Interviewer: What is the target?

Designer: An Atg14 domain-containing protein from Bacillus, possibly just one domain of it.

Interviewer: And the site?

Designer: It spans a helical face and neighboring strands and loops. Every structure and binding effect here comes from computer prediction, not laboratory measurement.

Interviewer: The target sequence is: MIDVHCDSCSNPFYIRLQEQSHVKGVIETFFVCPHCGKRTTAAVTNHEVRKKIDELKTLRLEIGRADSEKEIDILRLKVDKLKAEIDEKMTDLKQRYGKR

The starting nanobody, numbered sequentially along its chain, is: EVQLVESGGGLVEAGGSLRLSCVASGLIELIDVMAWFRQVPGQEREFVSHIRWINGSTYYADSVKGRFTISRDNAKNAMYLQMNELKPDDTAVYYCAASSNILGIPVRPEEYSFWGQGTQVTVSS

Co-folded model of the target and the binder:
Amino acid sequence: MIDVHCDSCSNPFYIRLQEQSHVKGVIETFFVCPHCGKRTTAAVTNHEVRKKIDELKTLRLEIGRADSEKEIDILRLKVDKLKAEIDEKMTDLKQRYGKR
Amino acid sequence: EVQLVESGGGLVEAGGSLRLSCVASGLIELIDVMAWFRQVPGQEREFVSHIRWINGSTYYADSVKGRFTISRDNAKNAMYLQMNELKPDDTAVYYCAASSNILGIPVRPEEYSFWGQGTQVTVSS
């Protein structure tokens, strides 16, 4: 079974995510083509982003337990806002620490 | 809690084009990635393509790269698969799937929690 073809060498391979710590608590998640060694960044997080991801997981559990449409609507707005914040910050971090 | 409904399947001649749609409803805030899988009877579901909902990044299976394009319409909570240069080997039931995986690159069926009913695509030679 193959997951992808490498953007650089076109050989097929199975994605295996790895992590690298950078300065200031930044963690890069990436995978490497086993044929040519090309590194592709999947995500870059810092302490703030990881805290927001934990908050998102909590909100999603709250949605699963909610009993009313009004409660669900409030949680939906919180989730949407938090996801946008996470994406914005991760995009910025990926630009600063990641390679394409 | 998340419902996915595919449409747009049908019969098409080899070399032709077809556009699949998938509309999501319910607790769509649980969706981080949406994907297309396909299945031939007696075979396991095969990954076709996915799109990360928030930023539009995409991944494609080798067999469809360059011929298929996945896209999204956030206003309609819809995902599309434009299928060009269709081959008889593309004949399958196509499934829409969704995952709550904000950091990963899900390409395996077990990484997806929500599934549609499937739509048949048949490519005649």

What happens when we swap the nanobody's aspartate 32 to isoleucine, leucine 103 to phenylalanine and isoleucine 105 to leucine?

Designer: Predicted binding is much weaker, with no reliable pose. Originally, Asp32 in CDR1 forms salt bridges with target Arg60 and Lys83, which isoleucine cannot do. In CDR3, Leu103 rests against target Ala43, Ile53 and Met90, and Ile105 against target Phe31 and Ala42. No single swap can be blamed.

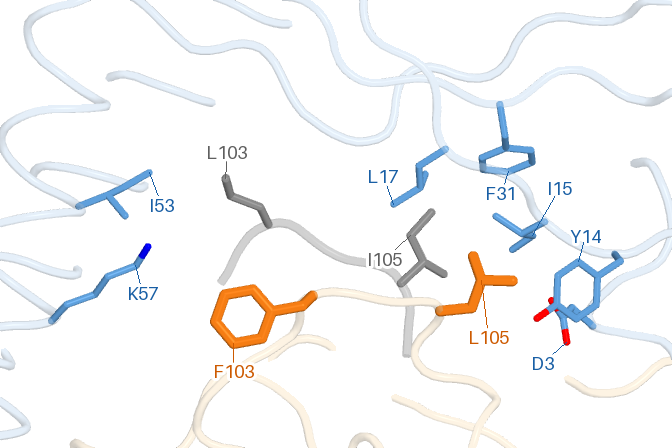
Leucine 103 to phenylalanine and isoleucine 105 to leucine, overlaid on the earlier pose near target Phe31 and Ile53, with old side chains gray, new ones orange and target residues blue. Dashes in these pictures mark polar contacts in a single prediction; some don't hold up in repeat predictions, and the text doesn't count them.

Interviewer: What about glutamate 29 to lysine, aspartate 32 to tyrosine and isoleucine 105 to valine?

Designer: This mutant is computed to be highly unfavorable, and its placement is uncertain. Glu29 normally pairs with target Arg76, so removing both acids and adding lysine probably suits this positive patch poorly.

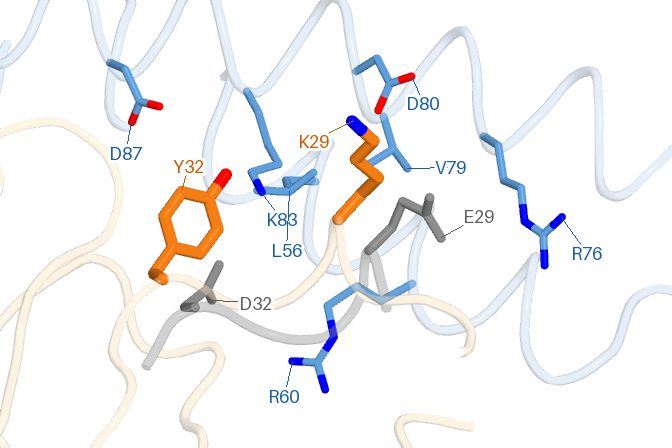
Glutamate 29 to lysine and aspartate 32 to tyrosine, near target Arg60, Arg76 and Lys83.

Interviewer: Arginine 108 to proline, with glutamate 110 to arginine?

Designer: Predicted binding is stronger, making this the best design so far. Arg108's salt bridge to target Asp3 and hydrogen bond to target Tyr14 disappear. Pro108 only grazes the target, and position 110 has no lasting contact either way. Elsewhere, nanobody Arg52 gains a salt bridge to target Asp87, so the benefit may be indirect.

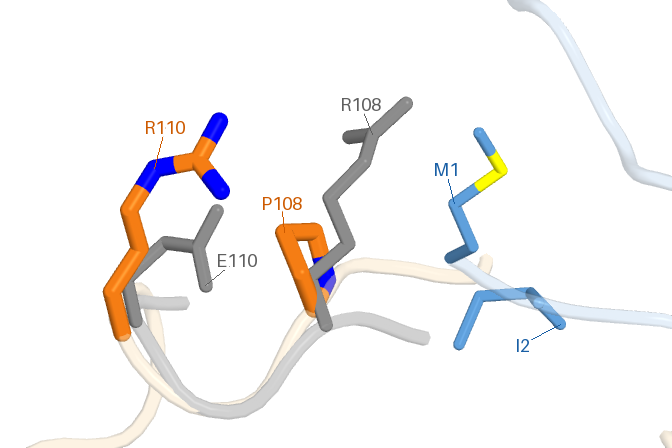
Arginine 108 to proline and glutamate 110 to arginine near target Met1 and Ile2, with the old binder overlaid on the new pose.

Interviewer: On that design, tyrosine 59 to aspartate, glycine 104 to tyrosine and proline 106 to threonine?

Designer: The combination is computed to be favorable and carries forward. The pose shifts, and Asp59 in CDR2 trades tyrosine's contact with target Phe31 for a salt bridge to target Arg100. Tyr104 reaches target Leu17 and Ala42, where glycine had no steady contact. Thr106 leaves target Ile2 and Ile15, meets Phe31 and hydrogen-bonds backbone to backbone with Ala42, plausibly helped by the amide hydrogen that proline lacks.

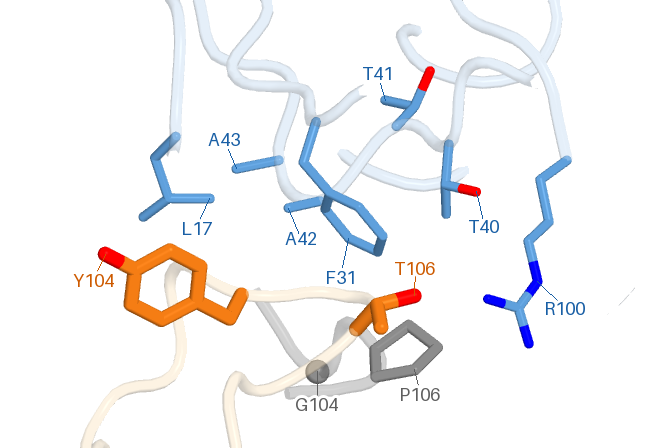
Glycine 104 to tyrosine and proline 106 to threonine near target Leu17, Phe31 and Ala42, with the old binder overlaid on the new pose.

Interviewer: Leucine 30 to isoleucine, aspartate 32 to glutamate and isoleucine 102 to leucine?

Designer: Predicted binding is far weaker. Position 30 still touches target Arg60. The longer Glu32 keeps that salt bridge but merely leans on target Lys83, while Leu102 retains target Ile53 and Ile86 but loses Leu56 and Lys83. Shape seems to matter even when chemistry is conserved.

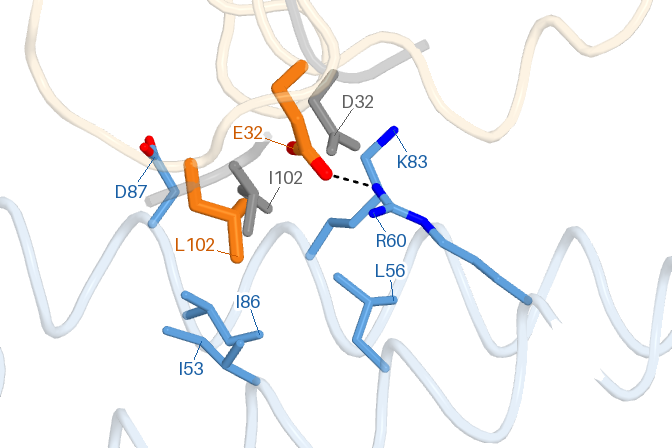
Isoleucine 102 to leucine and aspartate 32 to glutamate, near target Leu56, Arg60 and Lys83.

Interviewer: Aspartate 32 to leucine, isoleucine 54 to serine and tyrosine 104 to phenylalanine?

Designer: They are computed to be very unfavorable, with no dependable pose. Leucine cannot replace Asp32's salt bridges, serine shrinks a side chain lying against target Asp80, Lys83 and Ala84, and phenylalanine drops Tyr104's hydroxyl.

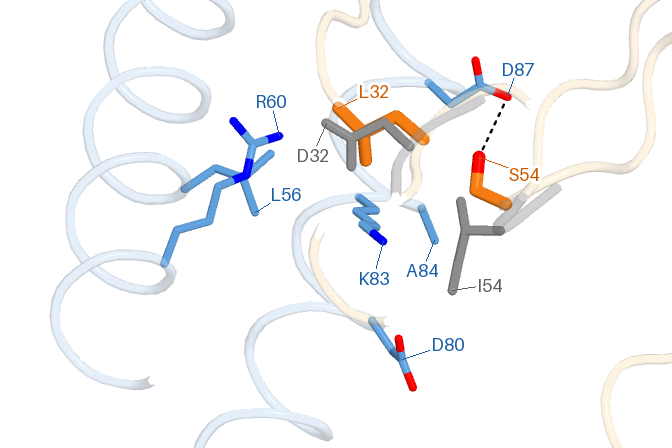
Isoleucine 54 to serine and aspartate 32 to leucine, near target Arg60, Lys83 and Ala84.

Interviewer: Glutamate 29 to alanine, serine 100 to alanine and isoleucine 105 to threonine?

Designer: Predicted binding becomes much weaker. Ala29 keeps its backbone hydrogen bonds but loses target Arg76 and Ile63, and position 100 stays marginal. Thr105 only skims target Ala42 and Lys94, and the backbone bonds from nanobody 105 and 106 to Ala42 vanish. Either region could be responsible.

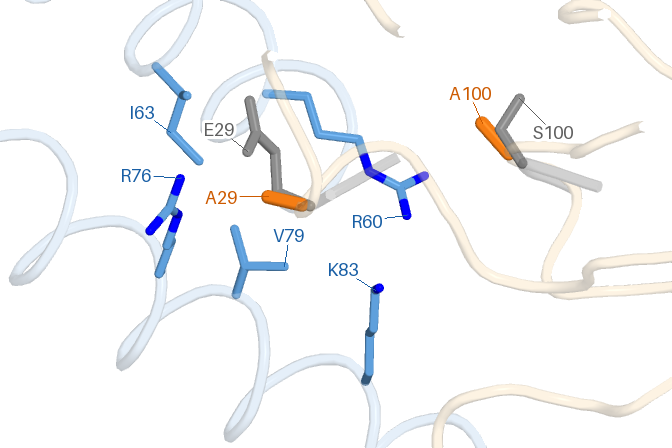
Glutamate 29 to alanine and serine 100 to alanine, near target Arg60, Ile63 and Arg76.

Interviewer: Arginine 52 to alanine, asparagine 55 to phenylalanine and tyrosine 104 to arginine?

Designer: The computed effect is strongly unfavorable, and the pose is unresolved. Arg52 and Asn55 hold target Asp87 by salt bridge and hydrogen bond, which neither new side chain can supply. Arg104 also puts charge where tyrosine meets nonpolar target Leu17.

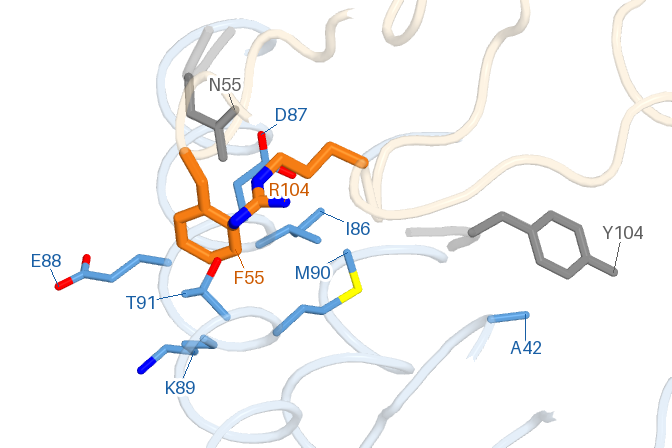
Asparagine 55 to phenylalanine and tyrosine 104 to arginine, overlaid on the earlier pose near target Ala42 and Asp87.

Interviewer: Leucine 103 to phenylalanine, proline 108 to aspartate and arginine 110 to glutamate?

Designer: Much weaker binding is predicted, without a trustworthy pose. In the best design so far, Leu103 contacts target Ala43 and Ile53, Pro108 touches target Leu17, and Arg110 now pairs with target Asp3. New acids near that aspartate may be repelled.

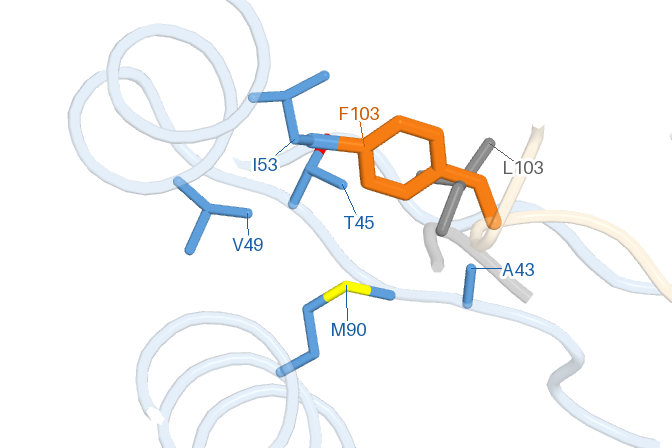
Leucine 103 to phenylalanine, near target Ala43, Ile53 and Met90.

Interviewer: Arginine 52 to lysine, proline 108 to isoleucine and arginine 110 to histidine?

Designer: This mutant is computed to be markedly unfavorable. Lys52 preserves the bridge to target Asp87, and Ile108 moves from target Leu17 to Asp3 and Ile15. But His110, shorter and mostly neutral, loses arginine's bonds to Asp3 and the Ile15 backbone, a plausible cost.

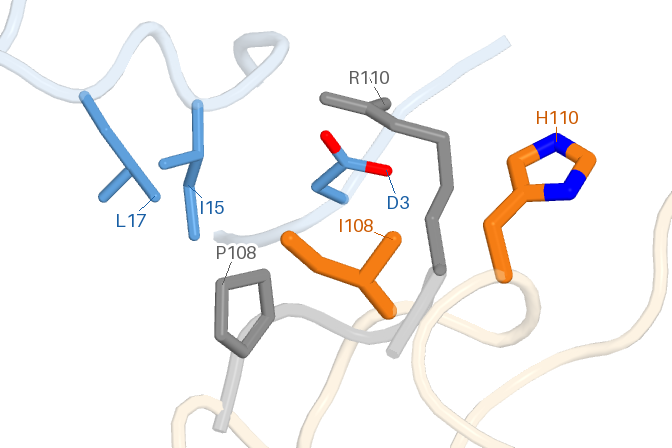
Arginine 110 to histidine and proline 108 to isoleucine, near target Asp3, Ile15 and Leu17.

Interviewer: Isoleucine 31 to glutamate and arginine 110 to leucine?

Designer: Predicted binding is far weaker, and no clear pose emerges. Leucine cannot pair with target Asp3. Ile31 bonds to target Lys83 through its backbone, so the contacts say little about glutamate's role.

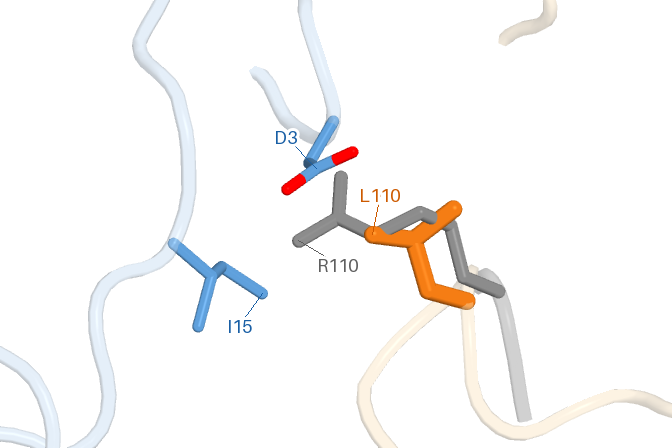
Arginine 110 to leucine, near target Asp3 and Ile15.

Interviewer: Isoleucine 54 to glycine, leucine 103 to tyrosine and tyrosine 104 to glycine?

Designer: Together they give stronger predicted binding and become the best design so far. Gly54 gives up isoleucine's packing but hydrogen-bonds to target Asp87 through its backbone, as nanobody Asn55 now does. Tyr103 keeps target Ala43, reaches Thr45 and hydrogen-bonds to target Thr29, which leucine cannot. These gains may outweigh Gly104's loss of target Leu17.

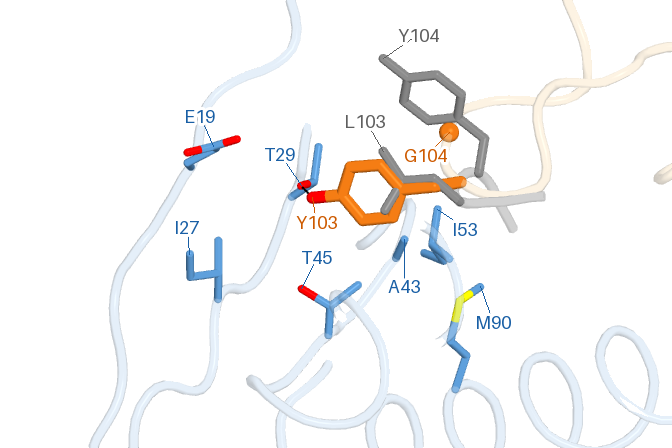
Leucine 103 to tyrosine and tyrosine 104 to glycine, near target Thr29, Ala43 and Thr45.

Interviewer: From there, glutamate 29 to aspartate, tyrosine 103 to proline and isoleucine 105 to threonine?

Designer: The result is computed to be highly unfavorable, with placement in doubt. Aspartate may fall short of target Arg76, proline removes Tyr103's ring and hydroxyl, and threonine brings polarity where Ile105 now meets target Ile15, Leu17 and Phe31.

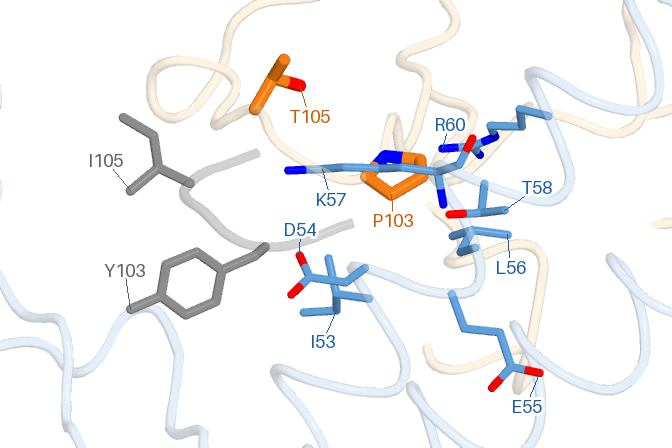
Isoleucine 105 to threonine and tyrosine 103 to proline, overlaid on the earlier pose with target Ile53, Leu56 and Lys57.

Interviewer: Arginine 52 to histidine, glycine 54 to asparagine and proline 108 to isoleucine?

Designer: Binding is predicted to be much weaker, with no convincing pose. Histidine probably cannot sustain the bridge to target Asp87, and asparagine may disturb Gly54's approach to it. Isoleucine also replaces a rigid proline beside target Asp3 and Ile15.

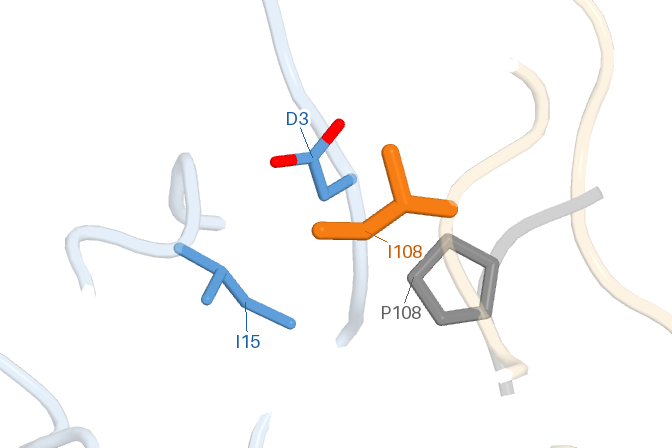
Proline 108 to isoleucine, near target Asp3 and Ile15.

Interviewer: Isoleucine 31 to leucine, aspartate 32 to asparagine and isoleucine 105 to leucine?

Designer: Predicted binding is essentially unchanged, so the swaps are not kept. Leu31 retains the backbone bond to target Lys83, and Leu105 the same nonpolar neighbors. Asn32 exchanges its salt bridges for a hydrogen bond to target Arg60, suggesting that a short polar side chain can suffice without charge.

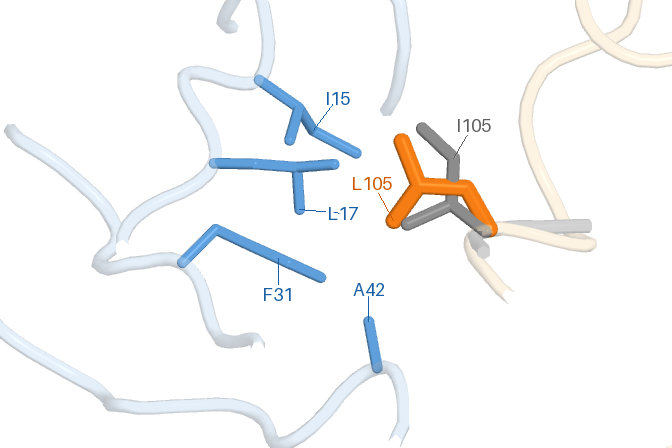
Isoleucine 105 to leucine, near target Ile15, Leu17 and Phe31.

Interviewer: Glycine 54 to glutamate and isoleucine 102 to tyrosine?

Designer: The pair is computed to be very unfavorable and cannot be placed reliably. Glutamate brings negative charge toward target Asp87, while tyrosine may crowd Ile102's niche among target Ile53, Lys83 and Ile86.

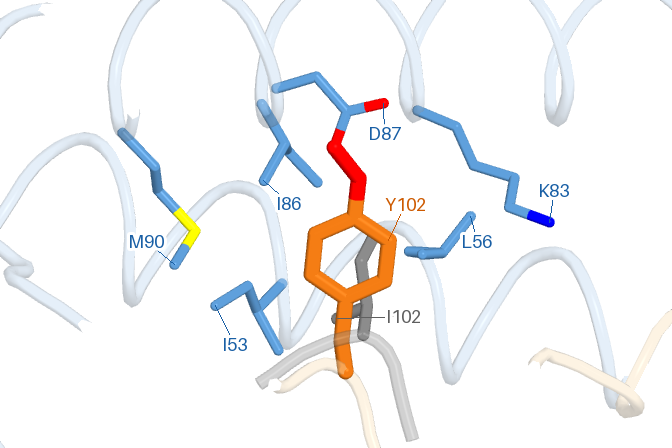
Isoleucine 102 to tyrosine, near target Ile53, Lys83 and Ile86.

Interviewer: Leucine 30 to glutamine, serine 100 to asparagine and glycine 104 to tyrosine?

Designer: Predicted binding is stronger, and these swaps stay. Nanobody positions 30 and 100 only brush target Arg60, before and after. Tyr104 regains target Leu17 and Ala42, and Ile105 recovers its backbone bond to Ala42 while leaving target Ile15 and Phe31. Tyrosine is the likeliest contributor, though it is not isolated.

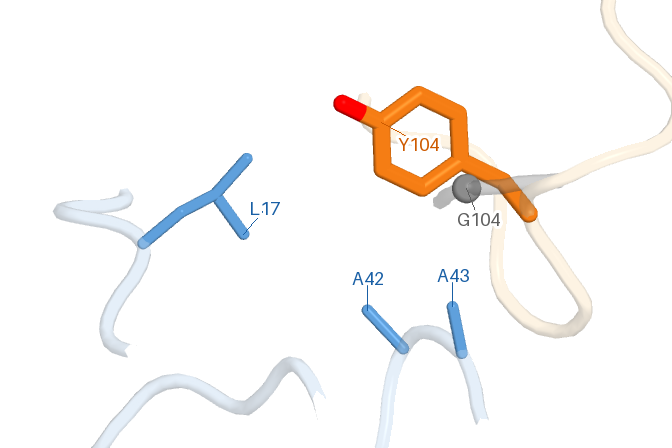
Glycine 104 to tyrosine, near target Leu17, Ala42 and Ala43.

Interviewer: Which design is best overall?

Designer: That mutant, with a confidently modelled interface and far stronger predicted binding than the start. Its sequence is: EVQLVESGGGLVEAGGSLRLSCVASGLIEQIDVMAWFRQVPGQEREFVSHIRWGNGSTDYADSVKGRFTISRDNAKNAMYLQMNELKPDDTAVYYCAASNNIYYITVPPREYSFWGQGTQVTVSS

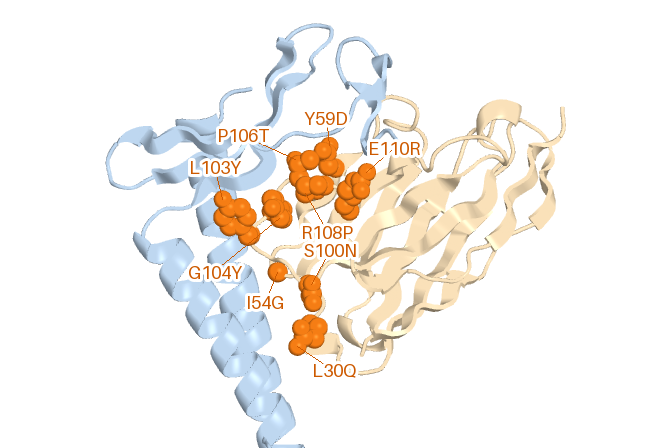
The final complex, with the target pale blue, the binder pale orange and side chains changed from the start as orange spheres.

Interviewer: What does this target want from a binder?

Designer: The predictions favor Glu29 and a short polar residue at 32, aspartate or asparagine, facing the target's positive helical patch. Around target Asp87, they favor Arg52, Gly54 and Asn55. In CDR3, they favor isoleucine at 102 against the helices, tyrosines at 103 and 104, isoleucine or leucine at 105, and Thr106 bonding through its backbone to target Ala42. Pro108 accompanies Arg110, which pairs with target Asp3.

They disfavor mutants with longer or greasy side chains at 32, altered shapes at 102, threonine at 105, or replacements for Glu29, Arg52 or Arg110. Because swaps come in groups, each preference remains an inference.